The target is ribonuclease P protein Rpp29 from Vulcanisaeta: MSKPLLFKFIETVNCRNKSLNGVSGIVIDETAKTVKVLTLTGSIKVIIKEDCWFYVNINNCTYLVNGRKLILKGGKGKFLNS

The starting antibody Fv, its heavy (H:) and light (L:) chains each numbered sequentially, is: VH: QVQLQESGPGLVKPSETLSLTCTVSGFLDIFKIYHWVRQAPGKGLEWLGVILVYGFAVYNTPFTSRLTISVDTSKNQFSLKLSSVTAADTAVYYCARTEDETLLHWGQGTLVTVSS VL: EIVLTQSPDFQSVTPKEKVTITCRASQSVSNQLHWYQQKPDQSPKLLIKHATTLQSGIPSRFSGSGSGTDFTLTINSLEAEDAATYYCQQNRATPTTFGQGTKLEIK

A model of the two together, with the target as the first chain:
Amino acid sequence: MSKPLLFKFIETVNCRNKSLNGVSGIVIDETAKTVKVLTLTGSIKVIIKEDCWFYVNINNCTYLVNGRKLILKGGKGKFLNS
Amino acid sequence: QVQLQESGPGLVKPSETLSLTCTVSGFLDIFKIYHWVRQAPGKGLEWLGVILVYGFAVYNTPFTSRLTISVDTSKNQFSLKLSSVTAADTAVYYCARTEDETLLHWGQGTLVTVSS
Amino acid sequence: EIVLTQSPDFQSVTPKEKVTITCRASQSVSNQLHWYQQKPDQSPKLLIKHATTLQSGIPSRFSGSGSGTDFTLTINSLEAEDAATYYCQQNRATPTTFGQGTKLEIK
């Protein structure tokens, strides 16, 4: 099962709910529509992918991705690089 | 109650590497964050960095070039290595674990003196 | 980095008096400000979390207030055992930072 954000470092931006902006940490679980983030404060936050844009760190490169593009379809994840 | 215990040499020579280990009772919890904090004699608390059990670490800016924090889940340990030490690195070193977003659980601390 | 400035640096206090320690952040930390007590040769001990919430097992004479940039730790009736150094800590932004400390001594 593909989980493209699992164990990646992320930070939320431009969230529909502005209180969820700036959530940064490691994705410890991923569903089709959500990510569960262990933050650097030790809190665990569940973020709905379509509500936010994400900075995603992969191999020391940071990508800005619309969270709607991270929704998994049919149990397979697609990650569209911008 | 989780218990944390620092161990390592109390005396380190200038320019060498300071190496400490924190042993955690039970297991390293994948839902928790583990920290190193130090305190120079007579001074305040200084956060060094944090590690997640997955091996991802974040370091305080002054230490990014000299500090490595690592984890060994088979031994229930996480470790600190600080290279190129000077007298300014003399401090009590604490390991800690986050609970409810705060540093609730602390080790007893270990003094490391940097001296020739 | 968010700088936390405590006031005062040092205070000599008579038992049973009310003690107020302040912590000012260089930018808003919302309620992500926590207070610790440290006695000589001991590890820091959590007192107040999220600006106002008393940690389990801490005497009710301790209280915290504030939000944003200005925070206060209050000891309503000082006990001799409260002689210690007190630190505020923010974890709103990385790196997490501590105030410089406030040392309380008993007269």
């Amino acid at each position: 099962m593909s989980k493209p954000l699992l164990f990646k470092f992320i930070e939320t931006v431009n969230c529909r709910n502005k209180s969820l902006n700036g959530v940064s940490g490691i994705v410890i679980d991923e569903t089709a529509k959500t990510v569960k983030v262990l933050t650097l404060t030790g809190s665990i936050k569940v973020i709905i992918k379509e509500d936010c844009w994400f900075y995603v760190n992969i191999n020391n490169c940071t990508y800005l991705v619309n969270g709607r593009k991270l929704i998994l379809k049919g149990g397979k994840g697609k990650f569209l690089n911008s | 109650q989780v218990q944390l215990q620092e161990s390592g040499p109390g005396l380190v020579k200038p320019s060498e590497t300071l190496s400490l280990t924190c042993t955690v009772s039970g297991f390293l919890d994948i839902f928790k964050i583990y920290h190193w904090v130090r305190q120079a004699p007579g001074k305040g608390l200084e956060w060094l960095g944090v590690i997640l059990v997955y091996g991802f670490a974040v370091y305080n800016t002054p230490f990014t070039s000299r500090l490595t924090i690592s984890v060994d889940t088979s031994k229930n340990q996480f470790s600190l290595k600080l290279s190129s030490v000077t007298a300014a690195d003399t401090a009590v070193y604490y390991c800690a674990r986050t609970e409810d977003e705060t540093l609730l659980h602390w080790g007893q601390g270990t003094l490391v003196t940097v001296s020739s | 980095e968010i700088v936390l400035t405590q006031s005062p640096d040092f205070q000599s206090v008579t038992p049973k008096e009310k003690v107020t320690i302040t912590c000012r952040a260089s930018q808003s930390v919302s309620n992500q400000l926590h207070w610790y007590q440290q006695k000589p040769d001991q590890s820091p001990k959590l007192l107040i979390k999220h600006a106002t919430t008393l940690q389990s097992g801490i005497p009710s004479r301790f209280s915290g207030s504030g939000s944003g940039t200005d925070f206060t730790l209050t000891i309503n009736s000082l006990e001799a055992e409260d002689a210690a150094t007190y630190y505020c800590q923010q974890n709103r932004a990385t790196p997490t930072t501590f105030g410089q400390g406030t040392k309380l001594e008993i007269k």

All structures and binding changes described here are computational predictions, not measurements.

## Round 1: H:Y54V and H:F56Y

Both mutations fall in CDR-H2, where H:Tyr54 rests on the target's Phe7 and Ile28, and H:Phe56 on its Phe9 and Ile26. Set against the starting design, the variant's predicted affinity comes out ahead, making it the incumbent, the design on which the next mutations are made.

H:Val54 keeps target Phe7 but gives up Ile28, while H:Tyr56 keeps the old partners and adds Leu40. Wider coverage by the ring may outweigh the loss, although paired mutations cannot be credited separately.

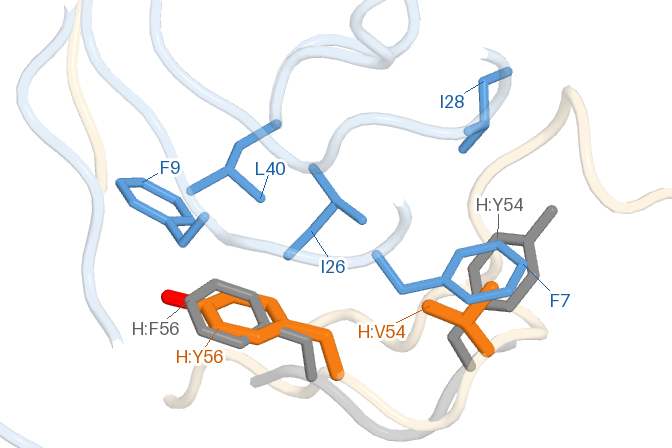
H:Y54V and H:F56Y, with old side chains in gray, new ones in orange, and target Phe7, Phe9, Ile26, Ile28 and Leu40 in blue. Here and below, any dashes link polar atoms that lie close in one sampled model; only those that persist from model to model count as bonds in the text.

## Round 2: H:F31Y and H:Y56V

H:Phe31 in CDR-H1 lies against target Ile28 and Ile44, and H:Tyr56 covers Phe9, Ile26 and Leu40. The pair is predicted to be unfavorable for binding and is dropped.

H:Tyr31 preserves its position's contacts, but H:Val56 reaches only target Ile26, and H:Ile33 loses Thr41. Removing the ring at H:56 is therefore the likelier cause.

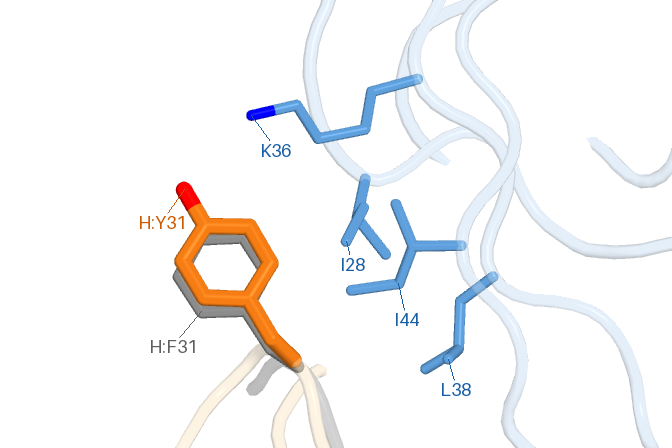
H:F31Y beside target Ile28, Lys36, Leu38 and Ile44.

## Round 3: H:I30K and L:Q32Y

H:Ile30 in CDR-H1 grazes target Phe7, Ile28 and Leu38, while L:Gln32 in CDR-L1 brushes Thr41. The computed consequence is weakened binding, so the incumbent stays.

H:Lys30 only skims target Leu38, and L:Tyr32 finds no lasting partner. Packing is also lost between H:Ile33 and Thr41, H:Tyr56 and Leu40, and H:Glu101 and Ser43. Peripheral residues may thus matter by positioning the ones that make firmer contact.

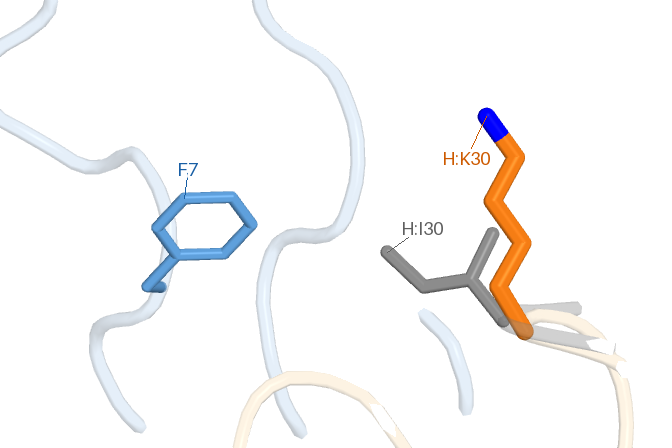
H:I30K with target Phe7.

## Round 4: H:F31V and H:I33Q

H:Phe31 contacts target Ile28 and Ile44, and its CDR-H1 neighbor H:Ile33 nestles against Leu38, Leu40, Thr41 and Gly42. Once both are replaced, the binder is predicted to hold the target far more loosely, and the variant is set aside.

No reliable bound arrangement emerges, so new contacts cannot be read. Shrinking one nonpolar side chain and making another polar plausibly removes much of this loop's hydrophobic packing.

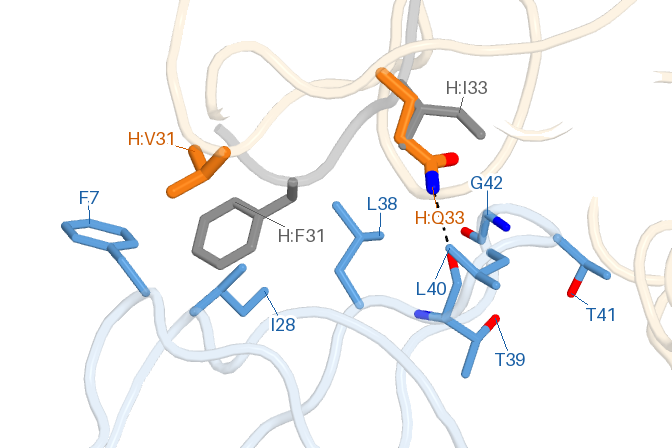
H:F31V and H:I33Q with target Phe7, Ile28 and Leu38 through Gly42.

## Round 5: H:I33R

Here H:Ile33 changes alone, at its seat against target Leu38 and the Leu40 to Gly42 stretch. With arginine, the model suggests, the binder may well bind far less avidly. The incumbent stands.

The model cannot place this variant with confidence, but the single mutation shows that the position itself is sensitive. A long, charged side chain probably cannot fit here without losing favorable interactions with water.

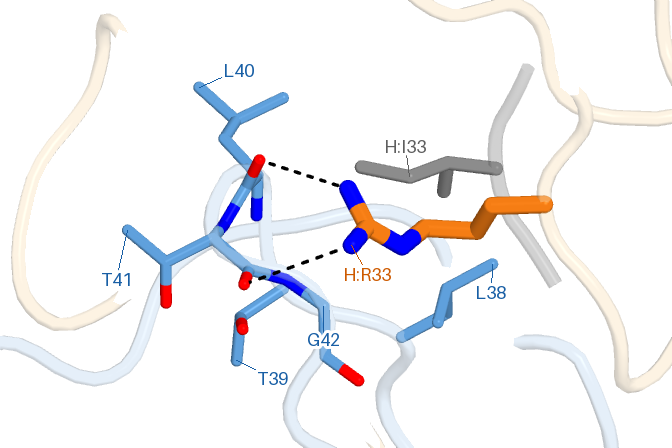
H:I33R with target Leu38, Thr39, Leu40, Thr41 and Gly42.

## Round 6: H:G55K and H:T98I

H:Gly55 in CDR-H2 has no persistent target contact, and H:Thr98 in CDR-H3 lightly touches target Thr41 and Gly42. In predicted binding, the advantage goes to the incumbent.

H:Lys55 gains no steady partner, and H:Ile98 merely brushes target Leu40, Thr41 and Gly42. Meanwhile H:Ile33 loses Thr41 and Gly42, and H:Tyr56 loses Leu40. Either removing a flexible glycine or adding bulk near the target's loop could shift these neighbors.

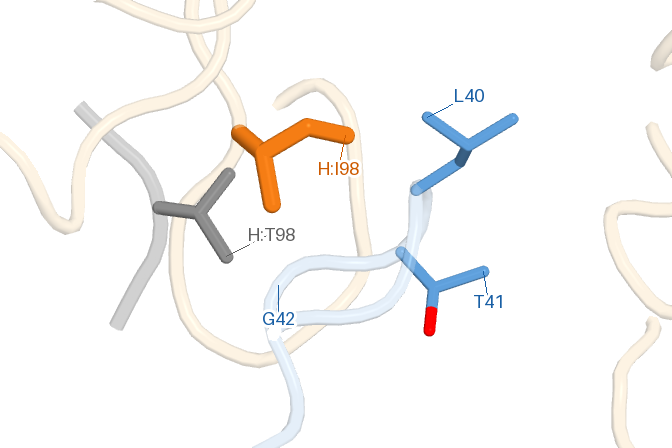
H:T98I near target Leu40, Thr41 and Gly42.

## Round 7: H:I30W and H:I33H

Rings replace H:Ile30, at the fringe of target Phe7, Ile28 and Leu38, and H:Ile33, which meets Leu38 and Leu40 through Gly42. The variant's computed affinity comes out far behind the incumbent's, and neither mutation is kept.

The complex is too uncertain to explain this through contacts. Flat, polar histidine may be a poor substitute for isoleucine, though the bulky tryptophan could contribute.

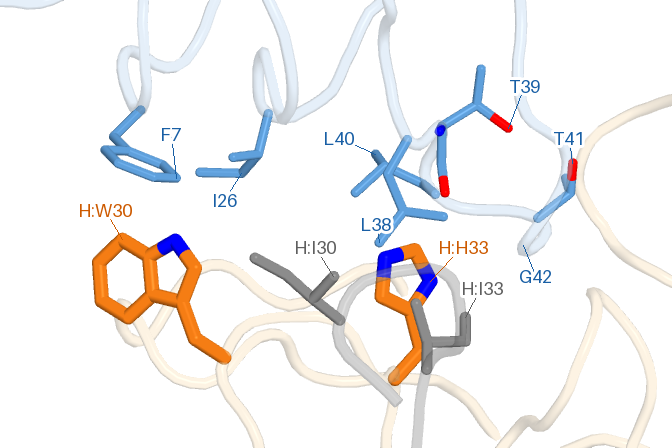
H:I30W and H:I33H with target Phe7, Ile26 and Leu38 through Gly42.

## Round 8: H:F31Y and H:E101L

H:Phe31 sits on target Ile28 and Ile44. H:Glu101 in CDR-H3 hydrogen-bonds to target Thr41 and Ser43 and also leans on the latter. The predicted effect on binding is favorable, and this variant becomes the incumbent.

H:Tyr31 keeps the same partners, while H:Leu101 trades the hydrogen bonds for packing against target Gly42 and Ser43. Interface hydrogen bonds do not always repay the cost of stripping water from a charge, which may favor leucine. Neither mutation is tested alone, however.

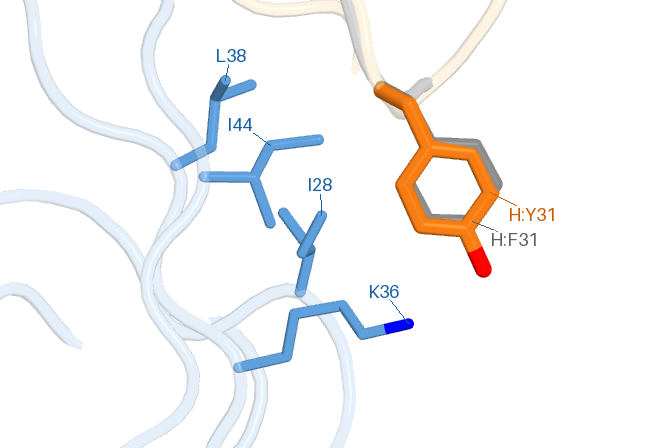
H:F31Y among target Ile28, Lys36, Leu38 and Ile44.

## Round 9: H:L52F

H:Leu52 in CDR-H2 touches Ile26 and Leu38 on the target's strands. Once phenylalanine takes its place, the binder is expected to bind more tightly, and the mutation is carried forward.

H:Phe52 retains those partners and extends to target Phe9, Thr39 and Leu40. The larger ring seems to fill hydrophobic space that leucine leaves open. That apparently outweighs H:Tyr56 losing Leu40 and L:Asn91 losing a hydrogen bond to the target's Thr41 backbone.

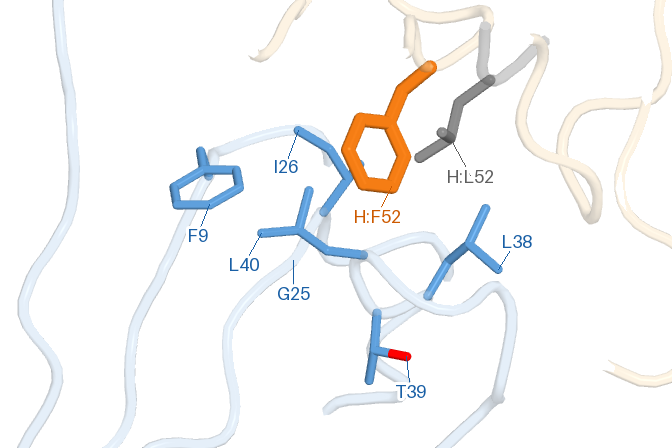
H:L52F with target Phe9, Gly25, Ile26, Leu38, Thr39 and Leu40.

## Round 10: H:F52I

H:Phe52, spanning target Phe9, Ile26, Leu38, Thr39 and Leu40, now becomes isoleucine. The modelled binding comparison gives the advantage to the incumbent, so phenylalanine remains.

H:Ile52 reaches only target Ile26 and Leu38, just as leucine does. H:Tyr56 regains Leu40 and L:Asn91 regains its hydrogen bond, without making up the difference. This position appears to need the ring's reach as well as hydrophobicity.

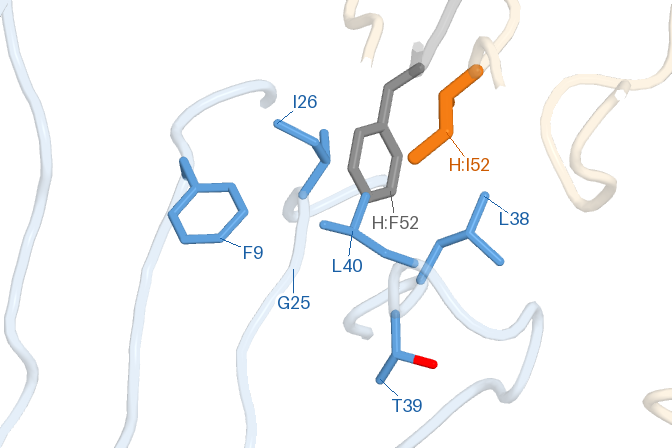
H:F52I with target Phe9, Gly25, Ile26 and Leu38 through Leu40.

## Round 11: H:I33Y and L:T94Y

H:Ile33 fits against target Leu38 and Leu40 through Gly42, while L:Thr94 in CDR-L3 just reaches Leu40. With both tyrosines, the binder is predicted to bind far less avidly, and the pair is discarded.

There is no trustworthy pose to inspect. Crowding at H:33 would agree with that position's earlier sensitivity, but the light-chain mutation's share is unknown.

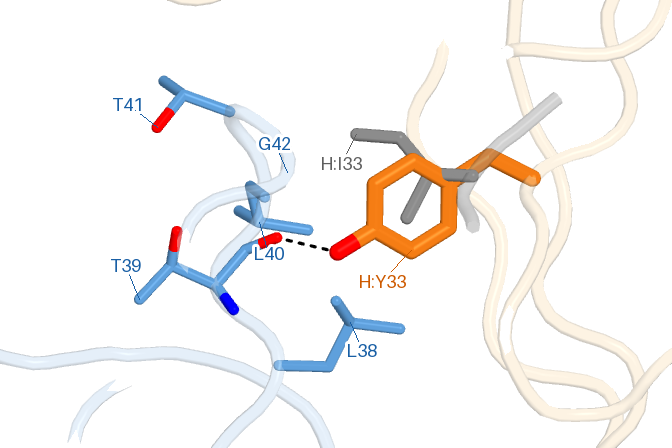
H:I33Y beside target Leu38 through Gly42.

## Round 12: H:Y31D and H:K32I

In CDR-H1, H:Tyr31 covers target Ile28 and Ile44, and H:Lys32 grazes Leu38. Between variant and incumbent, computed binding favors the incumbent.

H:Asp31 keeps only target Ile44, and H:Ile32 still just grazes Leu38. H:Ile33 loses Leu40 and H:Leu101 loses Gly42, although the L:Asn91 hydrogen bond returns. A short, charged aspartate probably suits the target's isoleucines less well than an aromatic ring does.

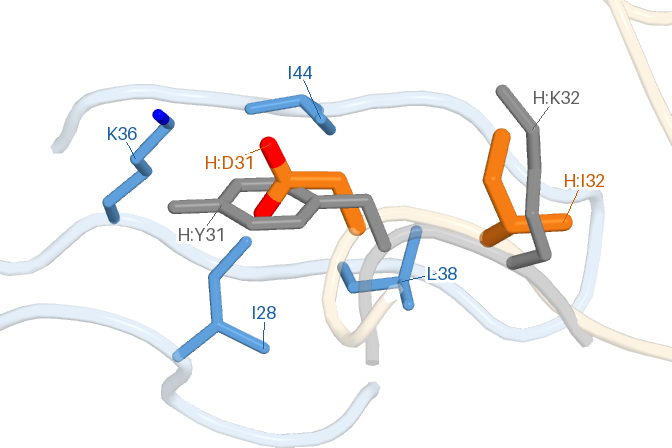
H:Y31D and H:K32I with target Ile28, Lys36, Leu38 and Ile44.

## Round 13: H:K32V and H:Y56E

H:Lys32 has only glancing contact with target Leu38, while H:Tyr56 now rests on Phe9, Ile26 and Asn57. The variant's predicted affinity comes out behind, leaving the incumbent in place.

H:Val32 remains marginal, H:Glu56 holds only target Ile26, and H:Ile33 loses Leu40. As in round 2, removing the ring at H:56 forfeits Phe9, suggesting that aromatic packing matters there.

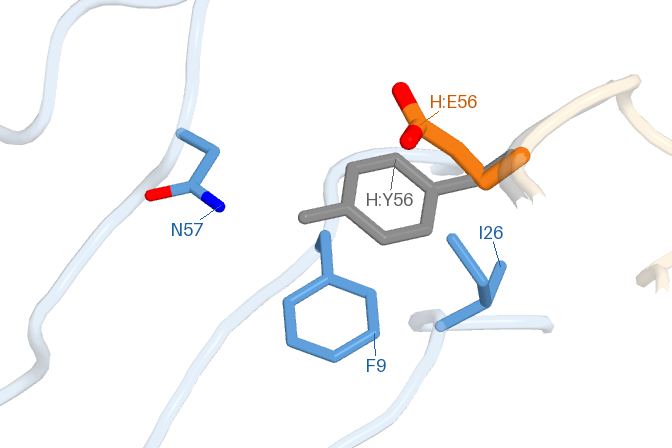
H:Y56E with target Phe9, Ile26 and Asn57.

## Round 14: H:I33V and H:V54Y

H:Ile33 contacts target Leu38 and Leu40 through Gly42, and H:Val54 now touches Phe7 and Ile26. The pair is computed to be strongly unfavorable for binding and is not retained.

H:Tyr54 adds target Ile28 and H:Phe52 picks up Gly25, yet H:Val33 keeps only Leu38. Valine is just one carbon smaller than isoleucine, but it seems too short to reach the target's loop. A cost from restoring H:Tyr54 cannot be excluded.

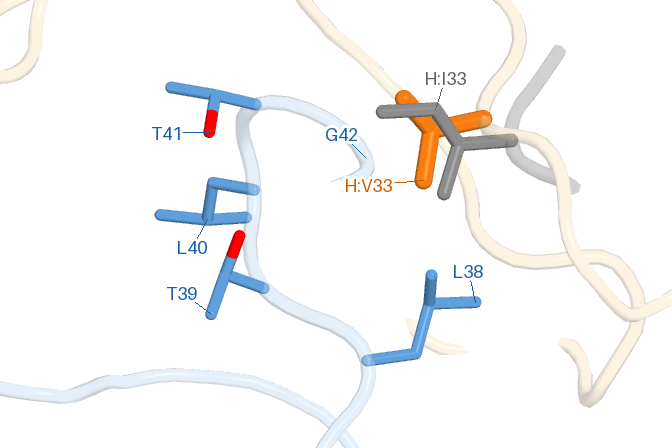
H:I33V with target Leu38 through Gly42.

## Round 15: H:I33S

The only change is serine in place of H:Ile33, the partner of target Leu38, Leu40, Thr41 and Gly42. The predicted consequence is greatly weakened binding, and isoleucine stays.

The model settles on no dependable complex. Small, polar serine presumably offers neither the reach nor the nonpolar surface this site needs.

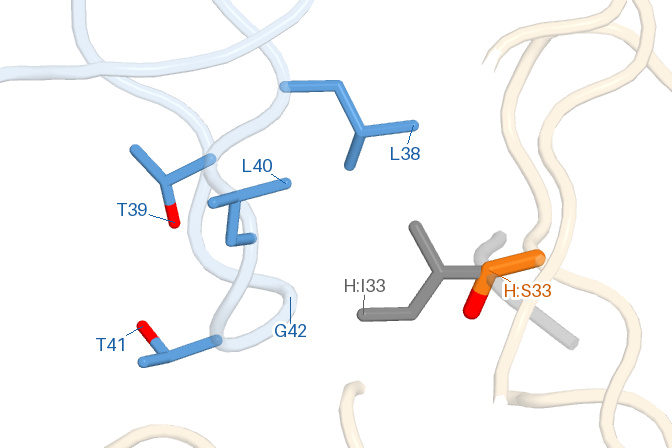
H:I33S near target Leu38 through Gly42.

## What the target wants

The best design overall is the round 9 variant, which carries H:F31Y, H:L52F, H:Y54V, H:F56Y and H:E101L. Its interface is confidently modelled, and its predicted binding is far better than the starting design's.

Its sequence is: VH: QVQLQESGPGLVKPSETLSLTCTVSGFLDIYKIYHWVRQAPGKGLEWLGVIFVVGYAVYNTPFTSRLTISVDTSKNQFSLKLSSVTAADTAVYYCARTEDLTLLHWGQGTLVTVSS VL: EIVLTQSPDFQSVTPKEKVTITCRASQSVSNQLHWYQQKPDQSPKLLIKHATTLQSGIPSRFSGSGSGTDFTLTINSLEAEDAATYYCQQNRATPTTFGQGTKLEIK

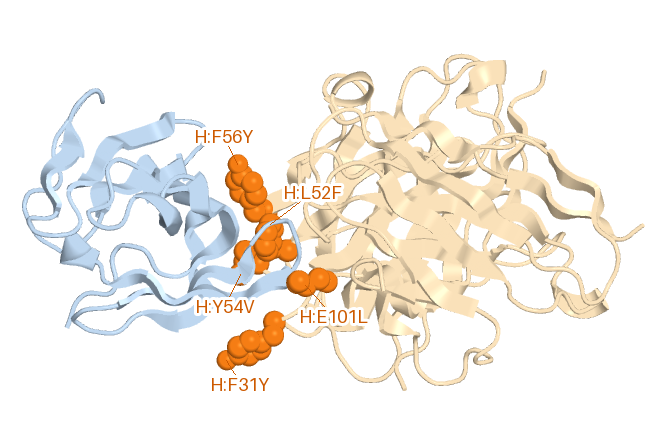
The whole final complex, with the target in pale blue, the binder in pale orange and side chains that differ from the start as orange spheres.

The predictions favor a largely hydrophobic heavy-chain surface laid over the target's strands and its Leu40 and Thr41 loop. The strictest preference is for isoleucine at H:33, against target Leu38 and Leu40 through Gly42. Every variant replacing it fares far worse, though only arginine and serine are tested alone.

Around it, the predictions favor aromatic rings: phenylalanine at H:52 across target Phe9, Ile26 and Leu38 through Leu40, tyrosine at H:56 on Phe9, Ile26 and Asn57, and tyrosine at H:31 on Ile28 and Ile44. Aliphatic side chains complete the surface, with H:Val54 on target Phe7 and Ile26, H:Leu101 on Gly42 and Ser43, and H:Val58 on Leu40. Among these, only H:52 is varied alone, and H:58 is never varied.

The predictions argue against charge or lost bulk at the aromatic positions, and against larger, smaller or polar replacements for H:Ile33. Variants altering the fringe at H:30, H:32, H:55, H:98, L:32 or L:94 bring no gain. On this surface, well-fitted nonpolar packing appears to be worth more than preserving every hydrogen bond.